# Mutating a minibinder against a DUF7007 domain

The surface covered by this 67-residue minibinder consisted of an exposed β-strand and the loops around it, a mixture of backbone hydrogen-bonding groups, hydrophobic side chains and charges. It belonged to a DUF7007 domain-containing protein from Alphaproteobacteria. All structures and outcomes here were predicted by a model, and none was tested experimentally.

Target sequence: MICHSTAGHGGFHLSPERNGKVHAGIRAADGFYEEDECWAIVAFTFPRLFTSFERRCAERTMKDGFPDALEAITGNVLQPGESWKKDERTFLAEHADRWIVVSAITCDHEKEFVEVIATRGAKRGPGTEERRFLVPSAEYEVGRFGFVIDPDRHDAYDGPSSFAGWQGRRAS

Starting binder: MNYEFKTDDGKKIWLNLRSDGEEELRRDLRRFGFDRATVELSMDDRYIYLTLEYSDGSKIRLKARRR

Co-folded model of the target and the binder:
Amino acid sequence: MICHSTAGHGGFHLSPERNGKVHAGIRAADGFYEEDECWAIVAFTFPRLFTSFERRCAERTMKDGFPDALEAITGNVLQPGESWKKDERTFLAEHADRWIVVSAITCDHEKEFVEVIATRGAKRGPGTEERRFLVPSAEYEVGRFGFVIDPDRHDAYDGPSSFAGWQGRRAS
Amino acid sequence: MNYEFKTDDGKKIWLNLRSDGEEELRRDLRRFGFDRATVELSMDDRYIYLTLEYSDGSKIRLKARRR
Repeated sequence: MICHSTAGHGGFHLSPERNGKVHAGIRAADGFYEEDECWAIVAFTFPRLFTSFERRCAERTMKDGFPDALEAITGNVLQPGESWKKDERTFLAEHADRWIVVSAITCDHEKEFVEVIATRGAKRGPGTEERRFLVPSAEYEVGRFGFVIDPDRHDAYDGPSSFAGWQGRRAS
Repeated sequence: MNYEFKTDDGKKIWLNLRSDGEEELRRDLRRFGFDRATVELSMDDRYIYLTLEYSDGSKIRLKARRR
């Protein structure tokens, strides 16, 4: 479902008084709420200013992007499948010790394979250990939260890289 | 969200685009050799577009199907 934006340019800028009514976990310090996702915060906090269609779109947006705040406000626990961010956190927690693909490219050096770079638990940032694997092209699917390496089926790869920026980077 | 992009020479690259991950996007772009580009993400009903513009004015535009 595609929700309509109700803001034109720049979103909503709430007075300090009104901004104080926004739940602290999602409150913007300057009171400014962008039209893309953050407008849902305003619609959820001040529903009388919005149509029923807009309120339903805001509810979906709050579920997917701000599950902790929504649960705190409503007292209800979002179930699996109801929140993109919650589902992502669950997935990453369940696979924290697994090699999860963070980058992938068609392999120039092994036909019908994809060269992938994976990290433990899909961690990112400086100092994160990265490893390369070859995954058969027919098997490699862009997953919802990342492709999980199966060490019984996917070989570690130390050959020439198809990533132009990979110049013998050491494992951390 | 993981997206499949095709380069001009027909190769496929796969990127995980995160709304809160500019540093992560820069790290991914460096892996593909797209460092030092100005990056723009845009979309229409069917595609996400990744536009890379370099200081010499050259541009690369990649598209991936929305899911």

At the start, the binder's second strand paired with the target's backbone at Ala104 and Thr106, while its first helix lay near target Arg124. Each variant was made from, and compared with, the best design so far, called the reference. All mutations were in the binder.

## Valine in place of Asn2, serine in place of Phe32, proline in place of Gly33

Asn2 had packed on target Val142 and hydrogen-bonded to the Gly143 backbone. Phe32 had rested on target Ala104, Ile105 and Phe163, while Gly33 had only grazed the surface. With these mutations, predicted engagement was enhanced, and the variant became the reference.

In a shifted pose, Val2 still touched target Val142, Ser32 made no steady contact and Pro33 met target Phe163. Binder Asn16 gained hydrogen bonds to the backbone of target Val101 and Val102, so longer strand pairing may have outweighed the lost phenylalanine.

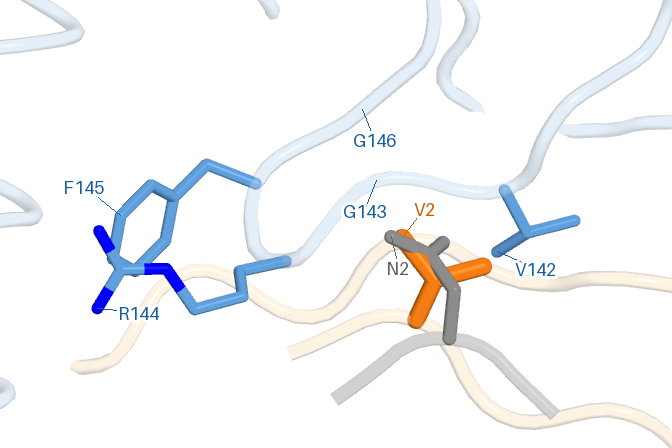
Valine in place of Asn2 near target Val142 and Gly143, with the old side chain gray, the new one orange and target residues blue. Throughout, dashed lines are the polar contacts of just the one model drawn; the text follows the consensus of the predictions, so the two can differ.

## Aspartate in place of Met1, leucine in place of Glu24

Met1 had lain against target Trp84, and Glu24 against target Arg124. The pair was predicted to make the binder bind far worse, and no reliable pose emerged. Aspartate is a poor partner for an aromatic face, and leucine cannot complement arginine's charge, so either could have contributed.

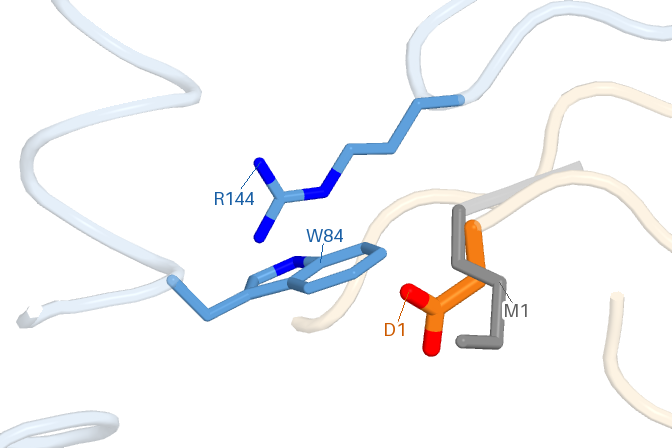
Aspartate in place of Met1, near target Trp84.

## Glutamine in place of Trp14, serine in place of Phe34, histidine in place of Asp35

Trp14 had packed against target Ala104, Ile105, Val114, Tyr140 and Val142, whereas the two loop residues had made little or no contact. According to the model, these mutations likely diminished binding.

The pose shifted. Gln14 kept the backbone pairing and hydrogen-bonded to target Tyr140, but that probably could not replace a large ring covering a hydrophobic patch.

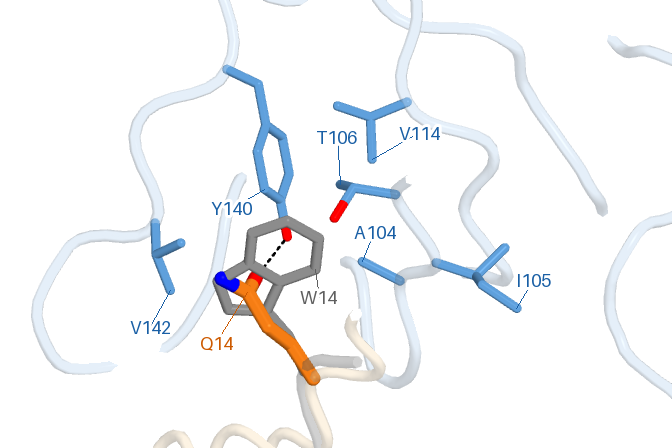
Glutamine in place of Trp14, among target Ile105, Val114, Tyr140 and Val142.

## Tyrosine in place of Lys11, glutamate in place of Pro33, methionine in place of Arg67

Lys11 had lain along target Ile105 and Thr106 and formed a salt bridge with Asp108. Pro33 had touched target Phe163, and Arg67 had brushed Trp84. Scoring suggested much poorer binding, without a dependable pose. Losing the salt bridge and putting a charge beside the phenylalanine were both plausible causes.

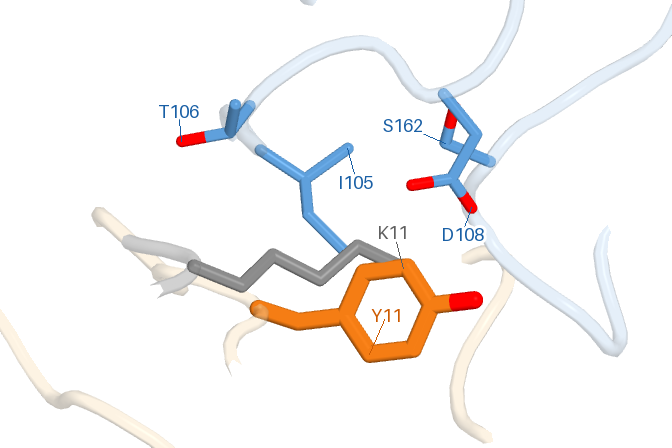
Tyrosine in place of Lys11 near target Asp108, with the variant laid onto the reference pose.

## Aspartate in place of Asn16, threonine in place of Ser19, serine in place of Asp35

Asn16 had hydrogen-bonded to the backbone of target Val101, Val102 and Phe145. Ser19 had contacted target Lys85 and Glu88, while Asp35 had skimmed Ala164. Predicted engagement was severely impaired, and the model could not place the binder confidently. Aspartate lacks asparagine's side-chain hydrogen-bond donor, which may have mattered beside backbone carbonyls.

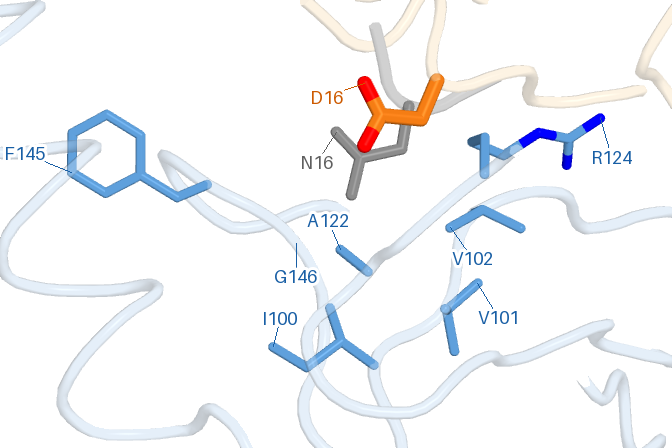
Aspartate in place of Asn16, near target Val101, Val102 and Phe145.

## Valine in place of Ile13, glycine in place of Leu15, methionine in place of Asn16

Ile13 had packed on target Ile105 and Leu15 on Ser103, next to the hydrogen bonds of binder Asn16. The variant was expected to bind far worse and had no trustworthy pose. Flexible glycine may have loosened the pairing strand, and methionine could not reproduce the amide's bonds.

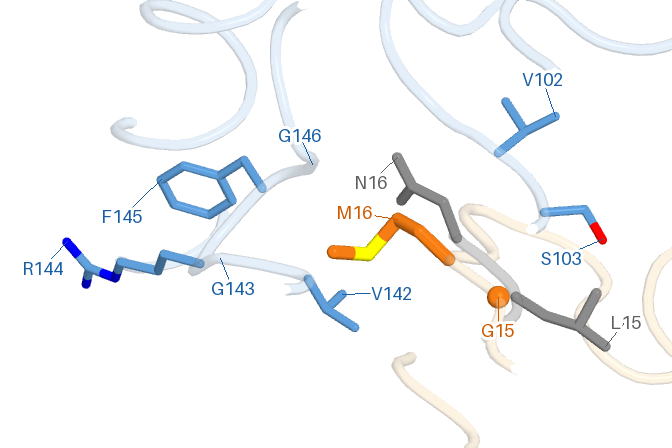
Methionine in place of Asn16 and glycine in place of Leu15, near target Val102, Ser103 and Phe145.

## Aspartate in place of Glu24, glutamate in place of Asp45, glutamine in place of Arg67

Of these, only Glu24 had made substantial contact, with target Arg124. The model indicated that binding was likely diminished.

Asp24 still reached that arginine, and Glu45 grazed target His4. The pose moved, however, separating binder Leu15 from target Ser103 and binder Pro33 from target Phe163, which may explain the cost of such mild mutations.

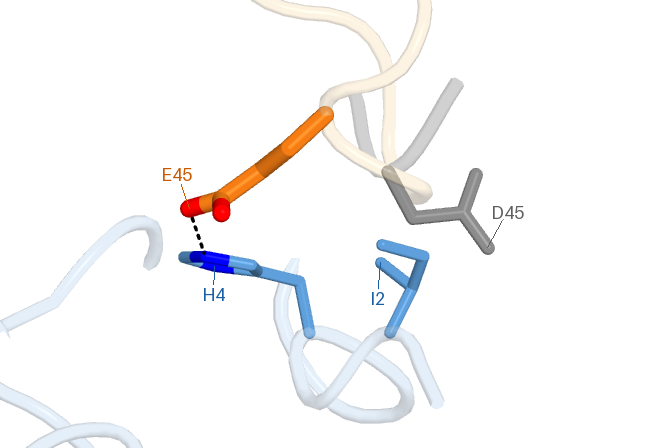
Glutamate in place of Asp45 near target His4, with the old binder laid onto the new pose.

## Valine in place of Lys11, proline in place of Ser32, tyrosine in place of Arg67

Lys11 had paired with target Asp108, while Ser32 and Arg67 had contributed little contact. Scoring pointed to much poorer binding, with the pose unresolved. Valine could not form the salt bridge, though proline might also have distorted the loop.

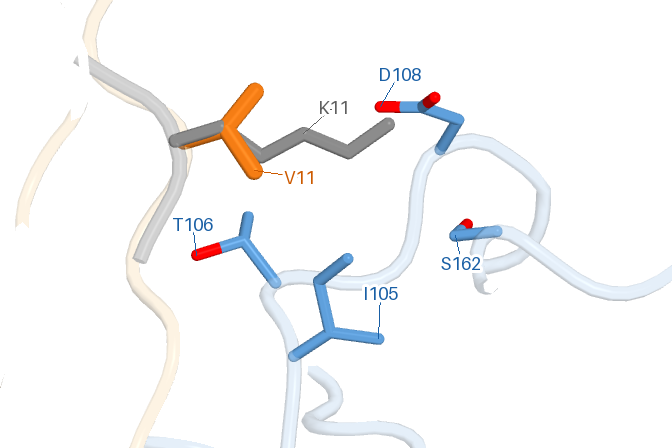
Valine in place of Lys11, near target Ile105 and Asp108.

## Leucine in place of Trp14, tyrosine in place of Arg18

Trp14 had covered the hydrophobic patch, and Arg18 had contacted target Leu92, Gly121 and Ala122. With both replaced, predicted engagement fell sharply and no credible pose remained. Leucine, although hydrophobic, may have been too small for the patch, but the second mutation could equally have been responsible.

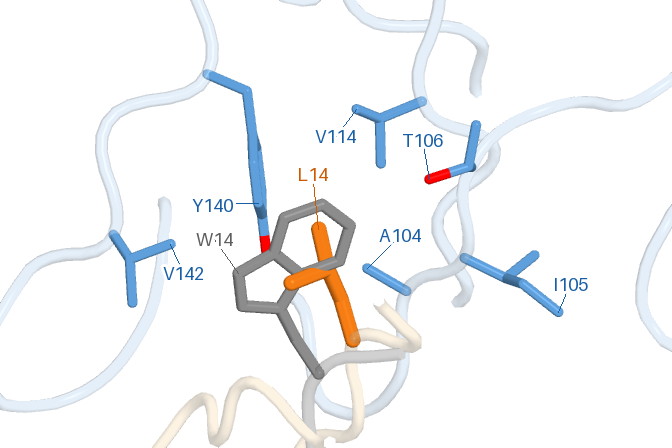
Leucine in place of Trp14 near target Val114 and Tyr140, with the variant laid onto the reference pose.

## Phenylalanine in place of Lys11, histidine in place of Leu17, arginine in place of Pro33

Lys11 had reached target Asp108, Leu17 had skimmed Glu88, and Pro33 had rested on Phe163. These mutations made the binder far worse in the prediction, leaving its placement uncertain. Once again the salt bridge and the proline had been removed together, so their effects could not be separated.

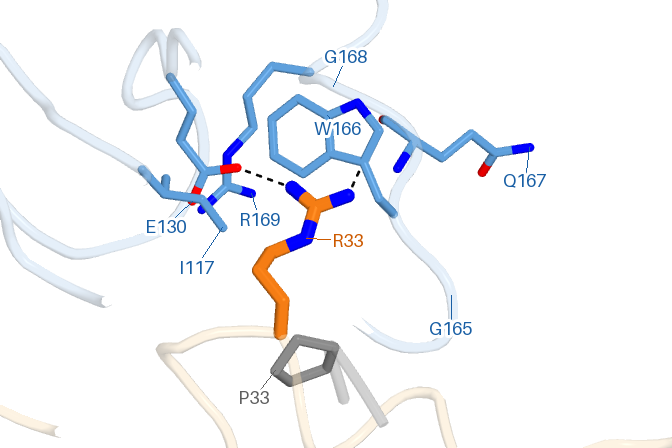
Arginine in place of Pro33, near target Ile117, Glu130 and Arg169.

## Tyrosine in place of Leu17, glutamine in place of Asp28

Leu17 had made only glancing contact, while Asp28 had formed a salt bridge with target Arg124, close to Glu130. According to the model, binding was likely greatly diminished.

In the altered pose, Tyr17 packed on target Arg124 and Gln28 had no steady partner. The lost charge pairing may have cost more than the ring supplied.

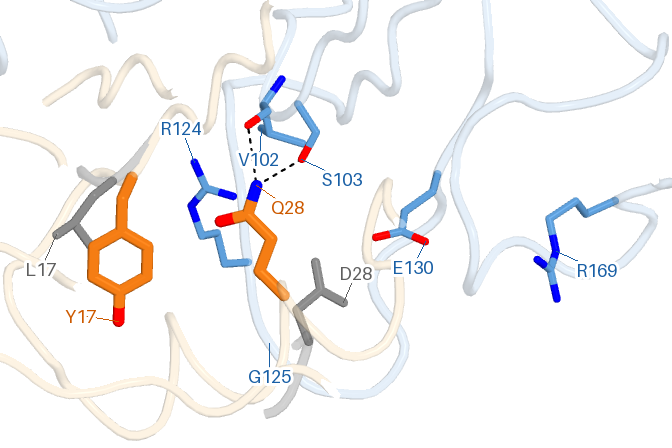
Glutamine in place of Asp28 and tyrosine in place of Leu17, near target Arg124 and Glu130.

## Leucine in place of Met1, glycine in place of Ser32, methionine in place of Phe34

Only Met1 had a steady target partner, Trp84. Scoring suggested much poorer binding and gave no reliable pose. The contacts offered little explanation, though the loop's shape may have changed.

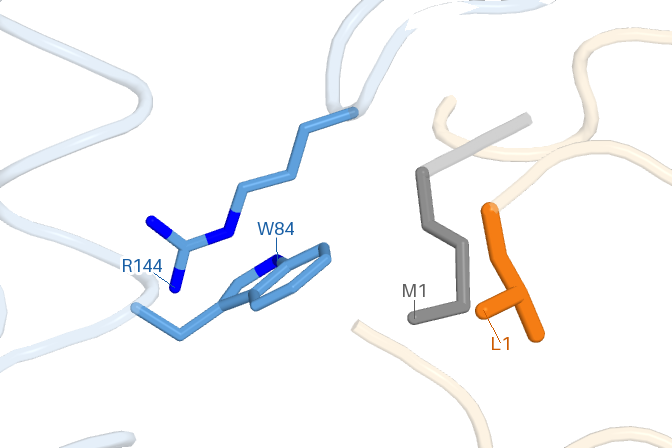
Leucine in place of Met1, near target Trp84.

## Alanine in place of Val2, leucine in place of Ile13, valine in place of Pro33

The original residues had packed on target Val142, Ile105 and Phe163, respectively. With these replacements, engagement was predicted to be severely impaired.

Ala2 and Leu13 kept those partners, and the Val33 backbone bonded to target Arg169. But the pose shifted and binder Asn16 lost its bonds to target Val101 and Phe145, a likely source of the decline.

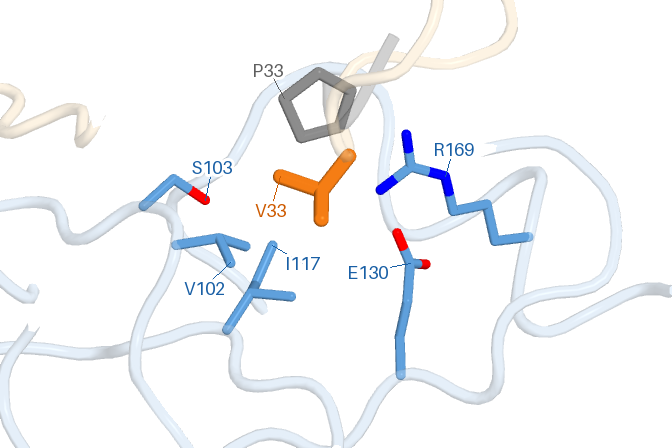
Valine in place of Pro33 near target Ser103 and Arg169, with the old binder laid onto the new pose.

## Leucine in place of Pro33, tyrosine in place of Phe34, asparagine in place of Asp45

Pro33 had touched target Phe163, and the others had no steady contacts. The variant was expected to bind worse.

Leu33 made no lasting contact, and Asn45 merely brushed target His4. Proline's rigid ring may have held the loop against the target in a way leucine could not.

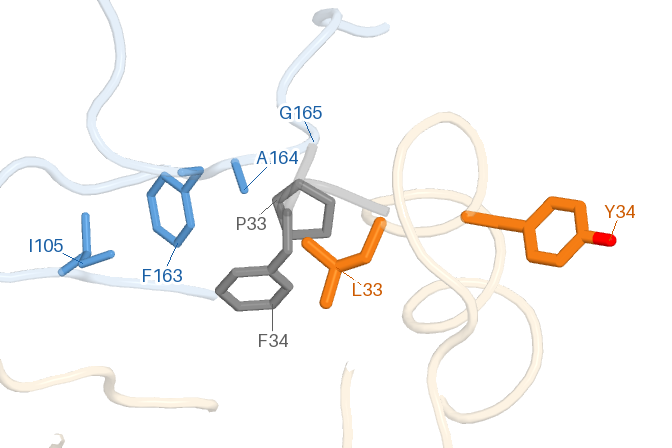
Leucine in place of Pro33 and tyrosine in place of Phe34, near target Phe163.

## Arginine in place of Gly21, glutamate in place of Arg27

Neither residue had steadily touched the target in the reference. The model indicated that these mutations likely enhanced binding, and the variant became the new reference.

Arg21 packed against target Asp36, a suitably acidic neighbour, while Glu27 made no steady contact. As the pose shifted, binder Pro33 gained target Ser103, and binder Asp35 reached target Trp166 and Gln167. Removing a positive charge near this arginine-bearing surface may have helped, but neither mutation was tried alone.

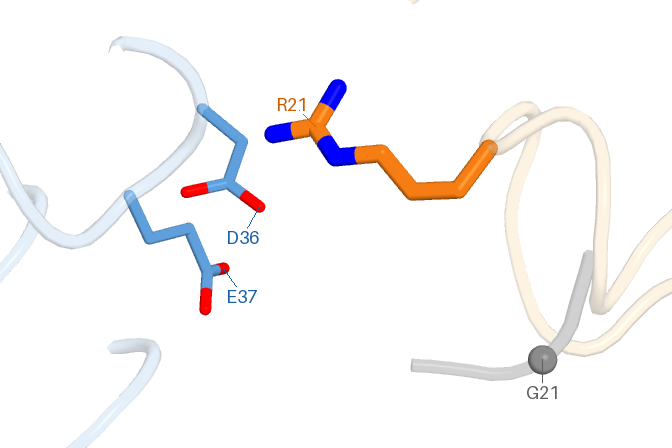
Arginine in place of Gly21 near target Asp36, with the old binder laid onto the new pose.

## Arginine in place of Met1, glutamate in place of Ile60

Met1 had packed on target Trp84, and Ile60 had grazed Ala164. Scoring suggested poorer binding.

Arg1 still lay on the tryptophan, but Glu60 made no steady contact. Binder Asp35 lost target Trp166 and Gln167, which probably contributed.

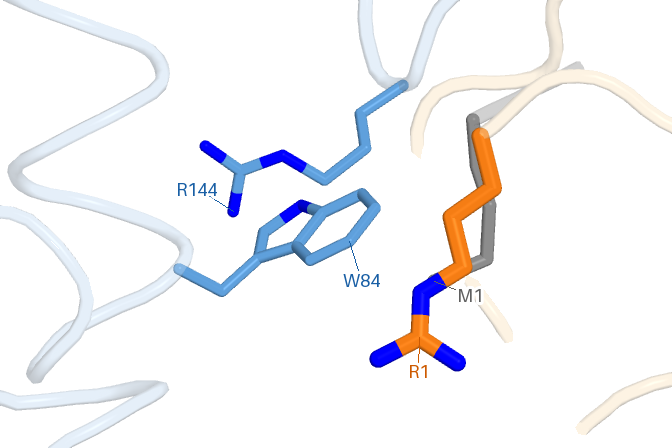
Arginine in place of Met1, near target Trp84.

## Arginine in place of Met1, phenylalanine in place of Tyr54

Met1 had touched target Trp84, while Tyr54 had packed on target Ala164 and hydrogen-bonded to its backbone. With this pair, predicted engagement was impaired.

Both new residues kept the packing, but Phe54 lacked the hydroxyl for that bond, and binder Asp35 again lost contacts. Since Arg1 was shared with the previous variant, the missing hydroxyl may not have been the cause.

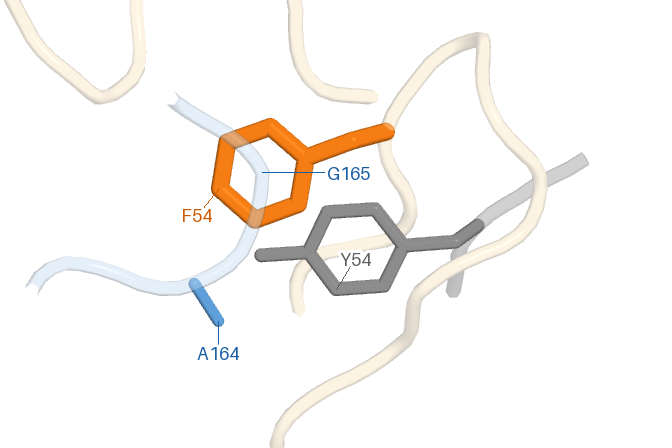
Phenylalanine in place of Tyr54, near target Ala164 and Gly165.

## Isoleucine in place of Val2, methionine in place of Leu15, glutamate in place of Asn16

Val2 had touched target Val142, Leu15 had touched Ser103, and Asn16 had bonded to the backbone around Val101. The binder was predicted to bind far worse, with no dependable pose. Like aspartate and methionine before it, glutamate offered no side-chain donor at position 16.

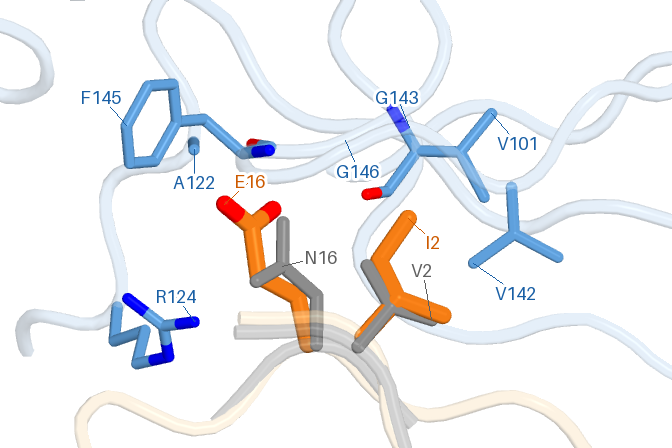
Glutamate in place of Asn16 and isoleucine in place of Val2 near target Val101 and Val142, with the variant laid onto the reference pose.

## Serine in place of Arg18, leucine in place of Arg36

Arg18 had no steady contact in this reference, while binder Arg36 had packed against and hydrogen-bonded to target Gln167. According to the model, binding was likely much diminished.

Neither new residue held the target, and binder Asp35 lost target Trp166 and Gln167. The two neighbouring loop residues may have anchored this region together.

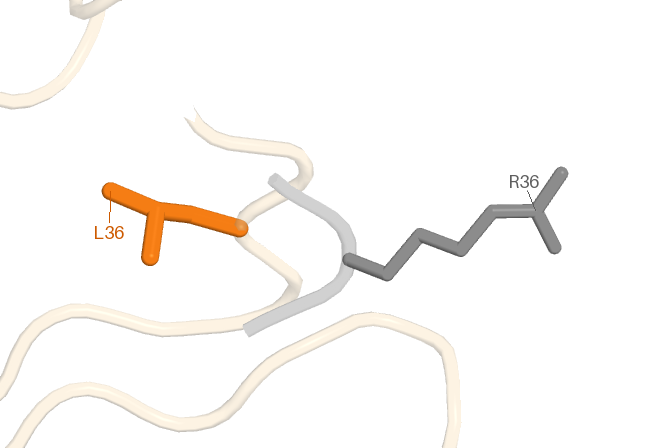
Leucine in place of Arg36, with the old binder laid onto the new pose and no target residue close enough to draw.

## The best design and what the target wanted

The best design carried valine in place of Asn2, arginine in place of Gly21, glutamate in place of Arg27, serine in place of Phe32 and proline in place of Gly33. It was predicted to bind far better than the start, with a confidently modelled interface.

Final binder: MVYEFKTDDGKKIWLNLRSDREEELREDLRRSPFDRATVELSMDDRYIYLTLEYSDGSKIRLKARRR

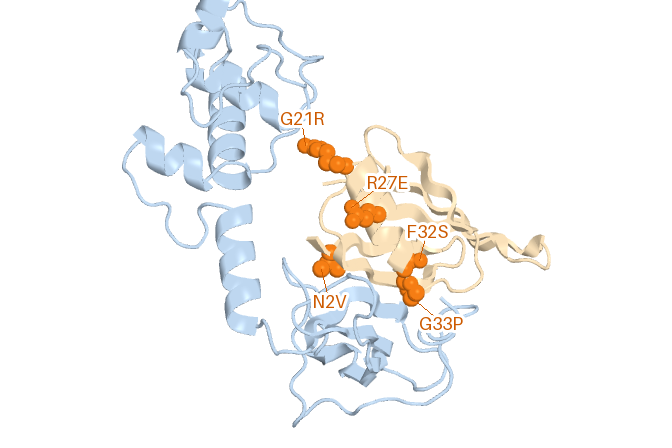
The final complex, with the target pale blue, the binder pale orange and side chains that differ from the start as orange spheres.

Mutations always came in groups, so preferences at single positions remained inferences. The predictions favored a binder strand paired along target Val102 to Thr106. On it, they favored a positive side chain at position 11 for target Asp108, hydrophobic ones at 13 and 15, a large aromatic at 14 for the patch around target Val114 and Tyr140, and an amide at 16 for the target's backbone.

Around that strand, they favored binder Met1 on target Trp84, binder Val2 on target Val142 and binder Arg21 beside target Asp36. The target's loop from Phe163 to Arg169 was best met by the binder's rigid Pro33, acidic Asp35, long polar Arg36 and hydrogen-bonding Tyr54. The predictions argued against shrinking Trp14, removing the charge of Lys11 or the donor of Asn16, and replacing Pro33. Even conservative mutations were best avoided when they pulled the binder away from these contacts.